# An antibody Fv against a Hyphomicrobiales toxin

## The starting interface

The target is a toxin from Hyphomicrobiales, possibly a single domain of it, and the binder is an antibody Fv.

Target sequence: MALRLTRQAEQDLDDIYVDSAGQFGLRQAAHYGDSLDACLNLLATHPFMARERTELTGSVRVHAHGSHLVVYEIERGDVVVLRVLHQRCDWEGMI

Starting design: VH: EVQLQQSGPELVKPGASVKVSCKASGYTLGFFRTYWVKQNHGESLEWIAYISPLTGSIFYNQKFQGKATVTLDKSSSTAFMHLNSLTSEDSAVYYCARGTRSLIFWGQGTLVTVSA VL: QAVVTQESALTTSPGETVTLTCRSSTGAITTDNYPNWVQEKPDHLFSGLIGVNNKRLPGVPARFSGSLTGDKAVLTITGAQTEDEAIYFCALRYDDSWVFGGGTKLTVL

Predicted complex (target, then binder):
Amino acid sequence: MALRLTRQAEQDLDDIYVDSAGQFGLRQAAHYGDSLDACLNLLATHPFMARERTELTGSVRVHAHGSHLVVYEIERGDVVVLRVLHQRCDWEGMI
Amino acid sequence: EVQLQQSGPELVKPGASVKVSCKASGYTLGFFRTYWVKQNHGESLEWIAYISPLTGSIFYNQKFQGKATVTLDKSSSTAFMHLNSLTSEDSAVYYCARGTRSLIFWGQGTLVTVSA
Amino acid sequence: QAVVTQESALTTSPGETVTLTCRSSTGAITTDNYPNWVQEKPDHLFSGLIGVNNKRLPGVPARFSGSLTGDKAVLTITGAQTEDEAIYFCALRYDDSWVFGGGTKLTVL
Repeated sequence: MALRLTRQAEQDLDDIYVDSAGQFGLRQAAHYGDSLDACLNLLATHPFMARERTELTGSVRVHAHGSHLVVYEIERGDVVVLRVLHQRCDWEGMI
Repeated sequence: EVQLQQSGPELVKPGASVKVSCKASGYTLGFFRTYWVKQNHGESLEWIAYISPLTGSIFYNQKFQGKATVTLDKSSSTAFMHLNSLTSEDSAVYYCARGTRSLIFWGQGTLVTVSA
Repeated sequence: QAVVTQESALTTSPGETVTLTCRSSTGAITTDNYPNWVQEKPDHLFSGLIGVNNKRLPGVPARFSGSLTGDKAVLTITGAQTEDEAIYFCALRYDDSWVFGGGTKLTVL
């Protein structure tokens, strides 16, 4: 299965790194970024590990990693990451 | 701390090929693209290509299609750019940079000199 | 092919506010162009200053800020310092391609 990111998801990842570096320093931001990369690769190999959220628009799947939620769908066998959002924000309104 | 270490300077003859490396050390940030940039003698910059490790996508500046080939070894966190059929117009400093859509980290540059 | 235009040179003094501009031949610069600002100091030392959405990149002093004003991208240095003497490039995205401006040489006297 291939891993794809929407333009919003790519922006979310860039924002997470830059914001984390400002708040916690470069070392911590890089460490968290590498753990998030590992998480995305894990989802690509196990796309069904998070349940489908039929109560949400678009039948998306949501996987928690650290302070963030990876919002994704499965499209023709590919994992498509839609957003990577902070779990304390109004993330349901942002999908 | 993320550091980008590029391979050393190259002095080569016209018609030769070179392979420039760019190794990320510390944390790799595997979802970051690697961009390749040429700095000409007049200090102007040209984007050559980028490679995305998450999607596997590679995009070239049309000017460098056929001239440059970029690859990535994820296991060693090293990106490569191969330049073929070198001429004196290829003499420049070549940089790698990393980021998703921001050019966050830059390598130290690799001087390539093509001389008869 | 798109052309990205910057002032070739600007001179300022320590403590002054200076603005550098970046223009696209294709029209107004938008957030979809992902305007980036990059600093080149002597001995080919490149560092990112401003990234997508005008975000200041890690380790960049607060005196640097980016904005979109009218049709152009702008880098502002509020209270320039002597170590800010450098060449500043903007980079714009056009779909999957990137184009750099010609760079602005900033002199701080």

All structures here are computed, as is every verdict on whether binding strengthens, weakens or holds; nothing is measured. Numbering runs sequentially along each chain and follows no antibody scheme. Binder residues are labelled heavy or light, and all others belong to the target.

The Fv sits across a mostly helical face. In CDR-H1, heavy Tyr27, Leu29 and Phe31 cover the target's helix from Arg27 to Asp37, while heavy Arg33 pairs with target Glu10. Heavy Leu54 in CDR-H2 reaches the strand carrying target Leu3 and Leu5. CDR-H3 follows the helix from target Arg7 to Tyr17, and light Lys55 in CDR-L2 forms salt bridges with target Asp15 and Asp19.

Each mutant is built on, and compared with, the best design so far, called the parent.

## CDR-H1 and the surrounding loops

I'd call heavy F32S with light R93D neutral for predicted binding. Serine gives up the ring's contact with target Tyr17. Aspartate removes a positive charge near target Arg7, though it scarcely reaches that residue. Heavy Thr100 and Ser102 gain backbone hydrogen bonds to target Asp14, so losses and gains may cancel. The parent stays.

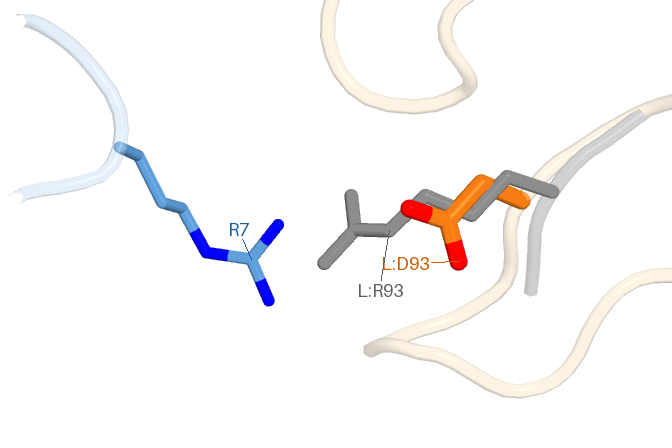
Light R93D beside target Arg7, with the old side chain gray, the new one orange and target residues blue. In every panel, a dashed line is a polar contact in that particular model; only those that persist from model to model count as bonds in the text.

Computationally, the binder carrying heavy F31E binds far less favorably than the parent. Heavy Phe31 lies against target Leu13, Gly33 and Asp37, and its backbone hydrogen-bonds to that aspartate. The mutant cannot be placed reliably. A carboxylate plausibly suits neither the nonpolar patch nor its acidic border.

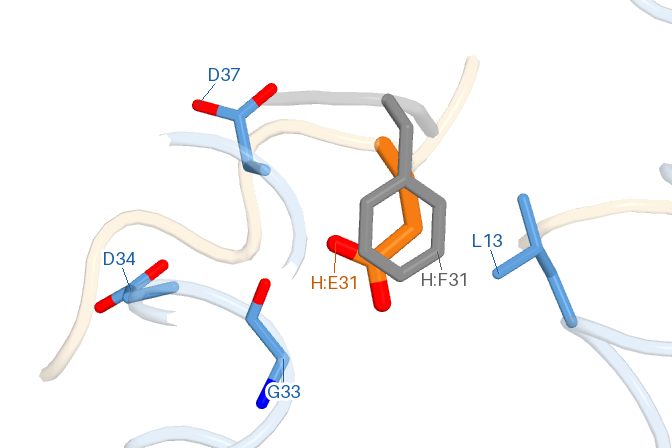
Heavy F31E with target Leu13, Gly33, Asp34 and Asp37.

Introducing heavy F31N sharply lowers predicted affinity, again leaving no trustworthy binding arrangement. Asparagine is uncharged, so repulsion cannot be the whole story at this position. Burying a polar group against target Leu13 and Gly33 may be costly in itself.

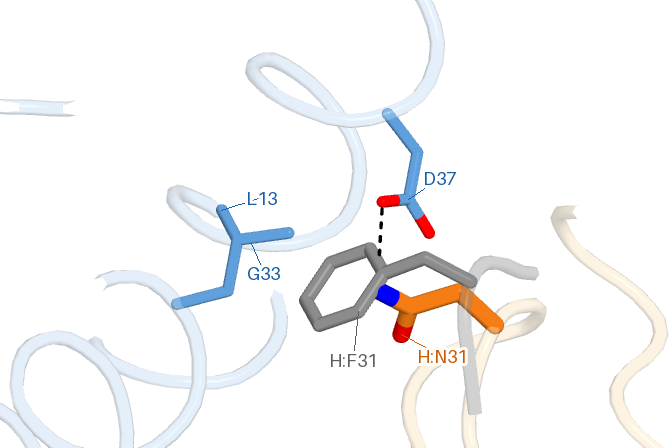
Heavy F31N with target Leu13, Gly33 and Asp37.

The modelled outcome of heavy F31W is a plain loss of binding. Tryptophan covers the same target residues as phenylalanine and adds Leu36, but the backbone hydrogen bond to target Asp37 disappears. The larger ring may fit only by shifting the loop.

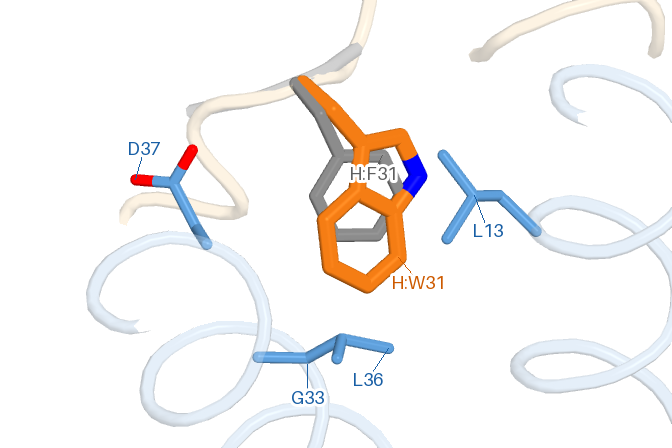
Heavy F31W with target Leu13, Gly33, Leu36 and Asp37.

For heavy G30I with heavy F31I, the model expects binding to fall steeply. Heavy Gly30 only grazes target Asp34 and Asp37, beside the ring of heavy Phe31, and the double mutant has no dependable placement. Adjacent β-branched residues could distort the loop, but their effects cannot be separated.

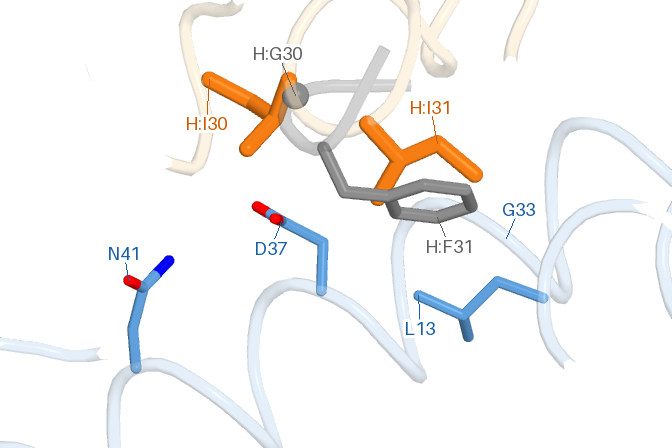
Heavy G30I and F31I with target Leu13, Gly33, Asp37 and Asn41.

I'd call heavy Y27W an even trade in predicted binding. Like tyrosine, tryptophan rests on target Arg27, Ala30 and His31, although it loses contact with target Asp34. Extra ring area seems to buy nothing here, and the parent keeps tyrosine.

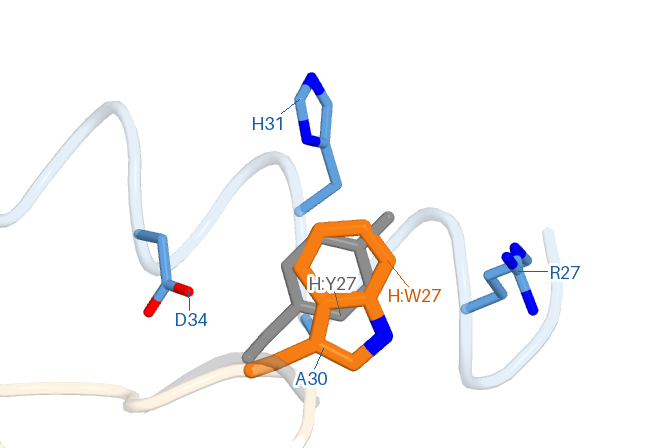
Heavy Y27W with target Arg27, Ala30, His31 and Asp34.

The binder carrying heavy G30V and heavy L54D is computed to bind much worse than the parent. Its position on the target is uncertain, so there are no new contacts to read. Valine may constrain a backbone that needs glycine's freedom, and aspartate puts a charge where leucine meets target Leu3 and Leu5. Either could be responsible.

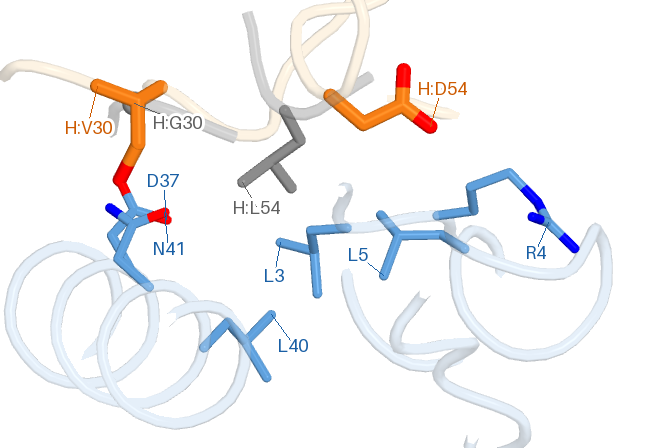
Heavy G30V and L54D with target Leu3, Arg4, Leu5, Asp37, Leu40 and Asn41.

Introducing heavy L29Q with heavy I104V greatly reduces predicted affinity. In the parent, heavy Leu29 nestles among target Tyr17, Ala30 and Gly33, with a backbone hydrogen bond to target Asp34, and heavy Ile104 also touches that tyrosine. No convincing complex emerges for the mutant. Making one side chain polar and shortening the other may undermine the nonpolar cluster around target Tyr17.

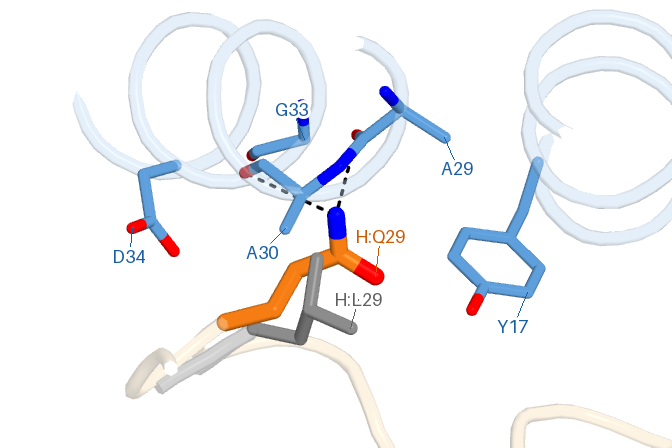
Heavy L29Q with target Tyr17, Ala29, Ala30, Gly33 and Asp34.

## CDR-H3 and CDR-L2 along the helix

The predicted outcome of heavy R101Y with light K55R is a large improvement in binding. Heavy Arg101 forms a salt bridge with target Glu10, but also brings its charge close to target Arg7. Tyrosine keeps the packing against target Arg7, Glu10 and Gln11 without that repulsion. It hydrogen-bonds to target Glu10 and, through its backbone, to target Asp14.

Light Arg55 preserves lysine's salt bridges to target Asp15 and Asp19 while losing contact with target Val18. Elsewhere, heavy Thr100 engages target Glu10 and heavy Phe31 reaches target Leu36. Relief of repulsion is an attractive explanation, but neither substitution is tested alone. Both are carried into the new parent.

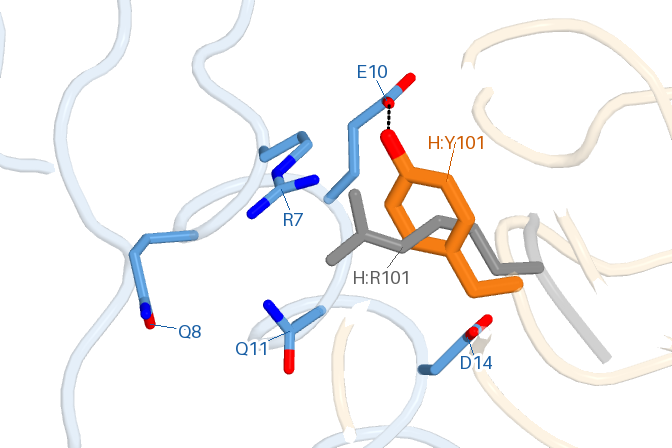
Heavy R101Y with target Arg7, Gln8, Glu10, Gln11 and Asp14.

For heavy F105P, the model expects binding to drop sharply. Phenylalanine leans on target Tyr17, which proline hardly reaches. Heavy Thr100 also loses hydrogen bonds to target Glu10 and Asp14, suggesting that proline disturbs CDR-H3 more widely. A new salt bridge from light Asp95 to target Arg7 does not compensate.

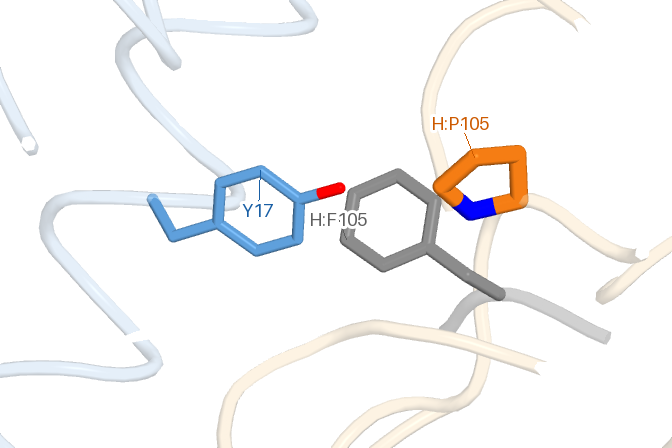
Heavy F105P beside target Tyr17.

I'd call light R55F a heavy loser in predicted binding. The ring touches target Asp15 and Val18 but cannot replace the salt bridges to target Asp15 and Asp19. Some heavy-chain contacts slip too, including heavy Tyr101 against target Arg7. This acidic patch appears to need a positive partner.

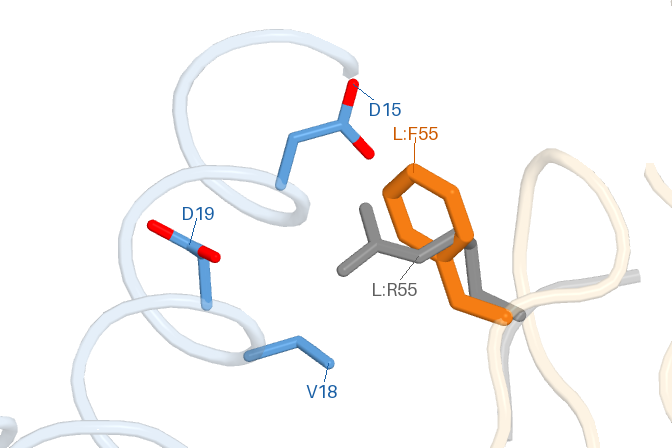
Light R55F with target Asp15, Val18 and Asp19.

Computationally, the binder carrying heavy T100N binds plainly better than the parent. Asparagine keeps the packing against target Glu10, the hydrogen bond to that residue's backbone, and its own backbone bond to target Asp14. It gives up threonine's side-chain contacts with Asp14, so the local interactions do not explain the gain. The loops may settle better together, since heavy Phe32 now reaches target Leu13 and Asp14, and heavy Tyr27 gains contact with target Arg27. This mutant becomes the parent.

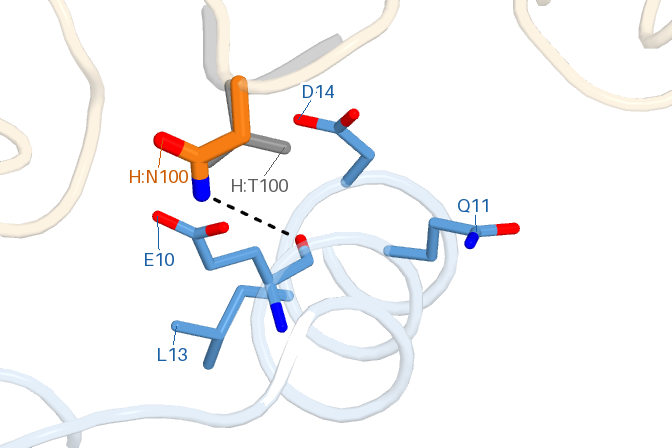
Heavy T100N with target Glu10, Gln11, Leu13 and Asp14.

Introducing light N53H leaves predicted affinity about where it is. Asparagine merely brushes target Gln11, whereas histidine lies against it and hydrogen-bonds to both target Gln11 and Asp15. These bonds may only replace ones the groups would make with water. The substitution is not kept.

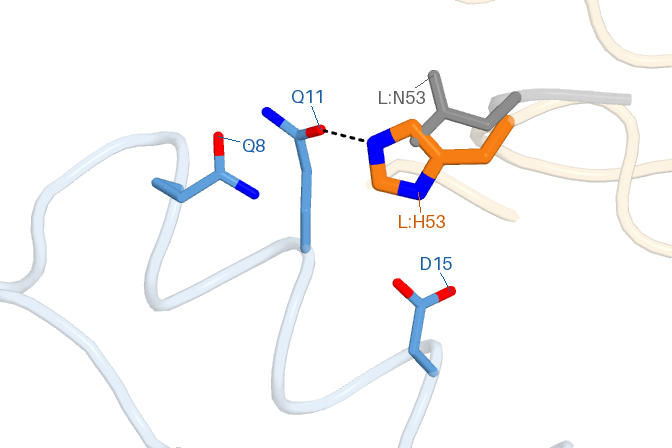
Light N53H with target Gln8, Gln11 and Asp15.

## The heavy-chain rings and their neighbors

The computed outcome of heavy F32P with light Y34N is a large loss of binding. Proline abandons the ring's contacts with target Leu13, Asp14 and Tyr17, while asparagine loses tyrosine's hydrogen bond and most of its contact with target Gln11. Heavy Tyr27 and Leu29 also lose some packing. Serine at heavy 32 is tolerated in an earlier pair, so backbone strain from proline, or the missing light-chain tyrosine, may matter more than losing the phenyl ring.

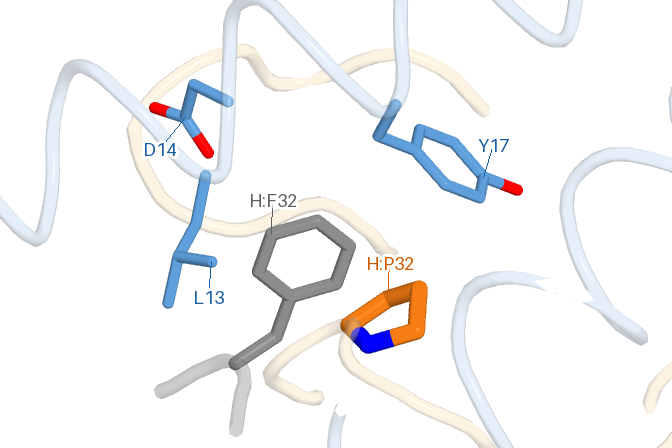
Heavy F32P with target Leu13, Asp14 and Tyr17.

For heavy F31G, the model expects binding to hold. Glycine forfeits the packing against target Leu13, Gly33 and Leu36, and heavy Tyr27 loses much of its contact. In exchange, the backbone of heavy Gly30 hydrogen-bonds to target Asp34, and heavy Leu54 meets target Asp37. The loop apparently can resettle without this side chain, suggesting that a misfit costs more than a vacancy, although the earlier substitutions here start from a different parent. Phenylalanine stays.

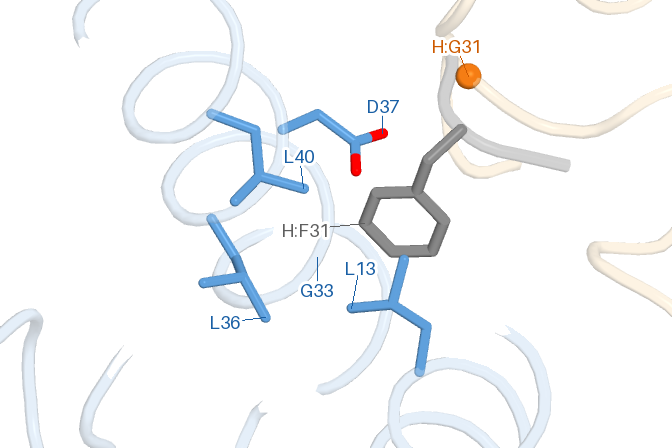
Heavy F31G with target Leu13, Gly33, Leu36, Asp37 and Leu40.

I'd call heavy F31K with light R93Q a major loser for predicted binding. Lysine still touches target Leu13 but leaves Gly33, Leu36 and Asp37, reaching instead to target Leu40 and hydrogen-bonding to Asn41. Heavy Leu29 loses its hold on target Tyr17 and Ala30. Glutamine removes the like charge near target Arg7, which now pairs with light Asp96. Disruption of CDR-H1 seems the likelier cause, though the pair does not isolate it.

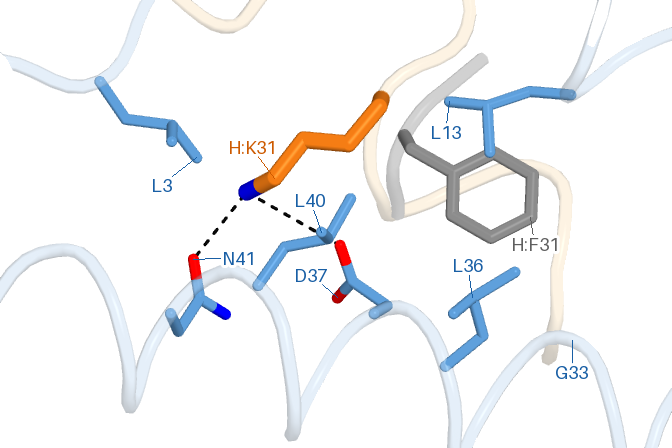
Heavy F31K with target Leu3, Leu13, Gly33, Leu36, Asp37, Leu40 and Asn41.

The binder carrying heavy L54T and heavy F105H is computed to bind comparably to the parent. Threonine retains target Leu5 but loses leucine's contacts with target Leu3 and Leu40. Histidine keeps a ring against target Tyr17 and adds a hydrogen bond to it. The changes may offset each other, or both may be mild. Neither is carried forward.

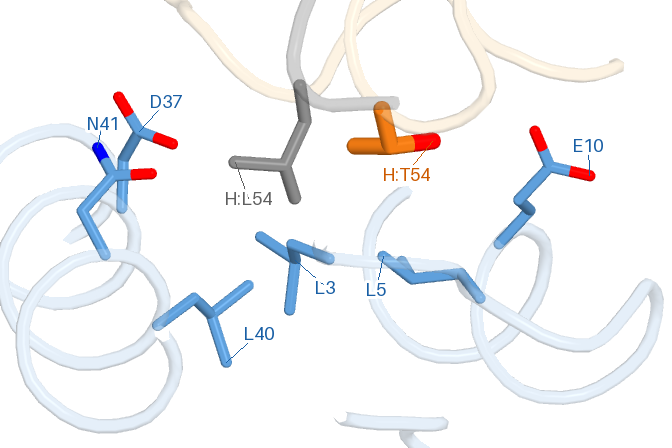
Heavy L54T with target Leu3, Leu5, Glu10, Asp37, Leu40 and Asn41.

Introducing heavy Y27E roughly preserves predicted affinity. Glutamate still lies along target Ala30, His31 and Asp34, but loses contact with target Arg27 and forms no salt bridge to it. Heavy Thr28 also loses a hydrogen bond to target Asp34. With tryptophan tolerated too, heavy 27 looks permissive. The parent is unchanged.

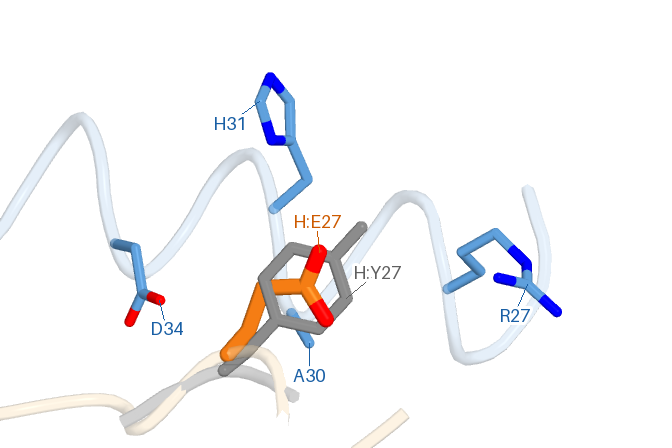
Heavy Y27E with target Arg27, Ala30, His31 and Asp34.

## The whole complex

The best design carries heavy T100N, heavy R101Y and light K55R. It is predicted to bind far better than the start, and its interface is modelled with confidence.

Final design: VH: EVQLQQSGPELVKPGASVKVSCKASGYTLGFFRTYWVKQNHGESLEWIAYISPLTGSIFYNQKFQGKATVTLDKSSSTAFMHLNSLTSEDSAVYYCARGNYSLIFWGQGTLVTVSA VL: QAVVTQESALTTSPGETVTLTCRSSTGAITTDNYPNWVQEKPDHLFSGLIGVNNRRLPGVPARFSGSLTGDKAVLTITGAQTEDEAIYFCALRYDDSWVFGGGTKLTVL

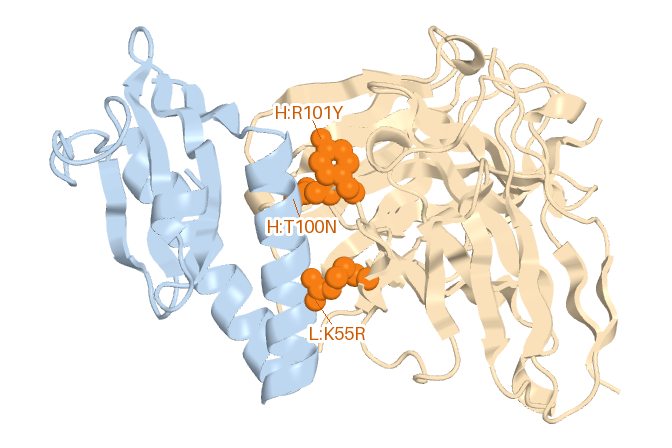
The final complex, with the target pale blue, the binder pale orange and the side chains that differ from the start as orange spheres.

## What the target wants

Along the target's helix from Arg7 to Asp19, the predictions favor neutral hydrogen-bonding residues in CDR-H3 flanked by positive charges. Asparagine is preferred to threonine at heavy 100. Tyrosine at heavy 101, assessed only together with light Arg55, engages target Glu10 without bringing a like charge to target Arg7. Keep a basic side chain at light 55 for target Asp15 and Asp19. Heavy Arg33 supplies the salt bridge to target Glu10, though it is never varied.

Around target Leu13, Tyr17 and Gly33, the predictions favor well-fitted nonpolar packing. Retain heavy Leu29 and Ile104, which fare badly when changed together, and a ring at heavy 105. At heavy 31, phenylalanine works and glycine is tolerated, while glutamate, asparagine and tryptophan each reduce predicted binding. Heavy 27 and light 53 have room for variation, but show no gain from it.

The predictions warn against proline at heavy 105 and a nonpolar ring at light 55. On the weaker evidence of paired substitutions, also avoid branched residues at heavy 30, isoleucine or lysine at heavy 31, proline at heavy 32, aspartate at heavy 54 and asparagine at light 34.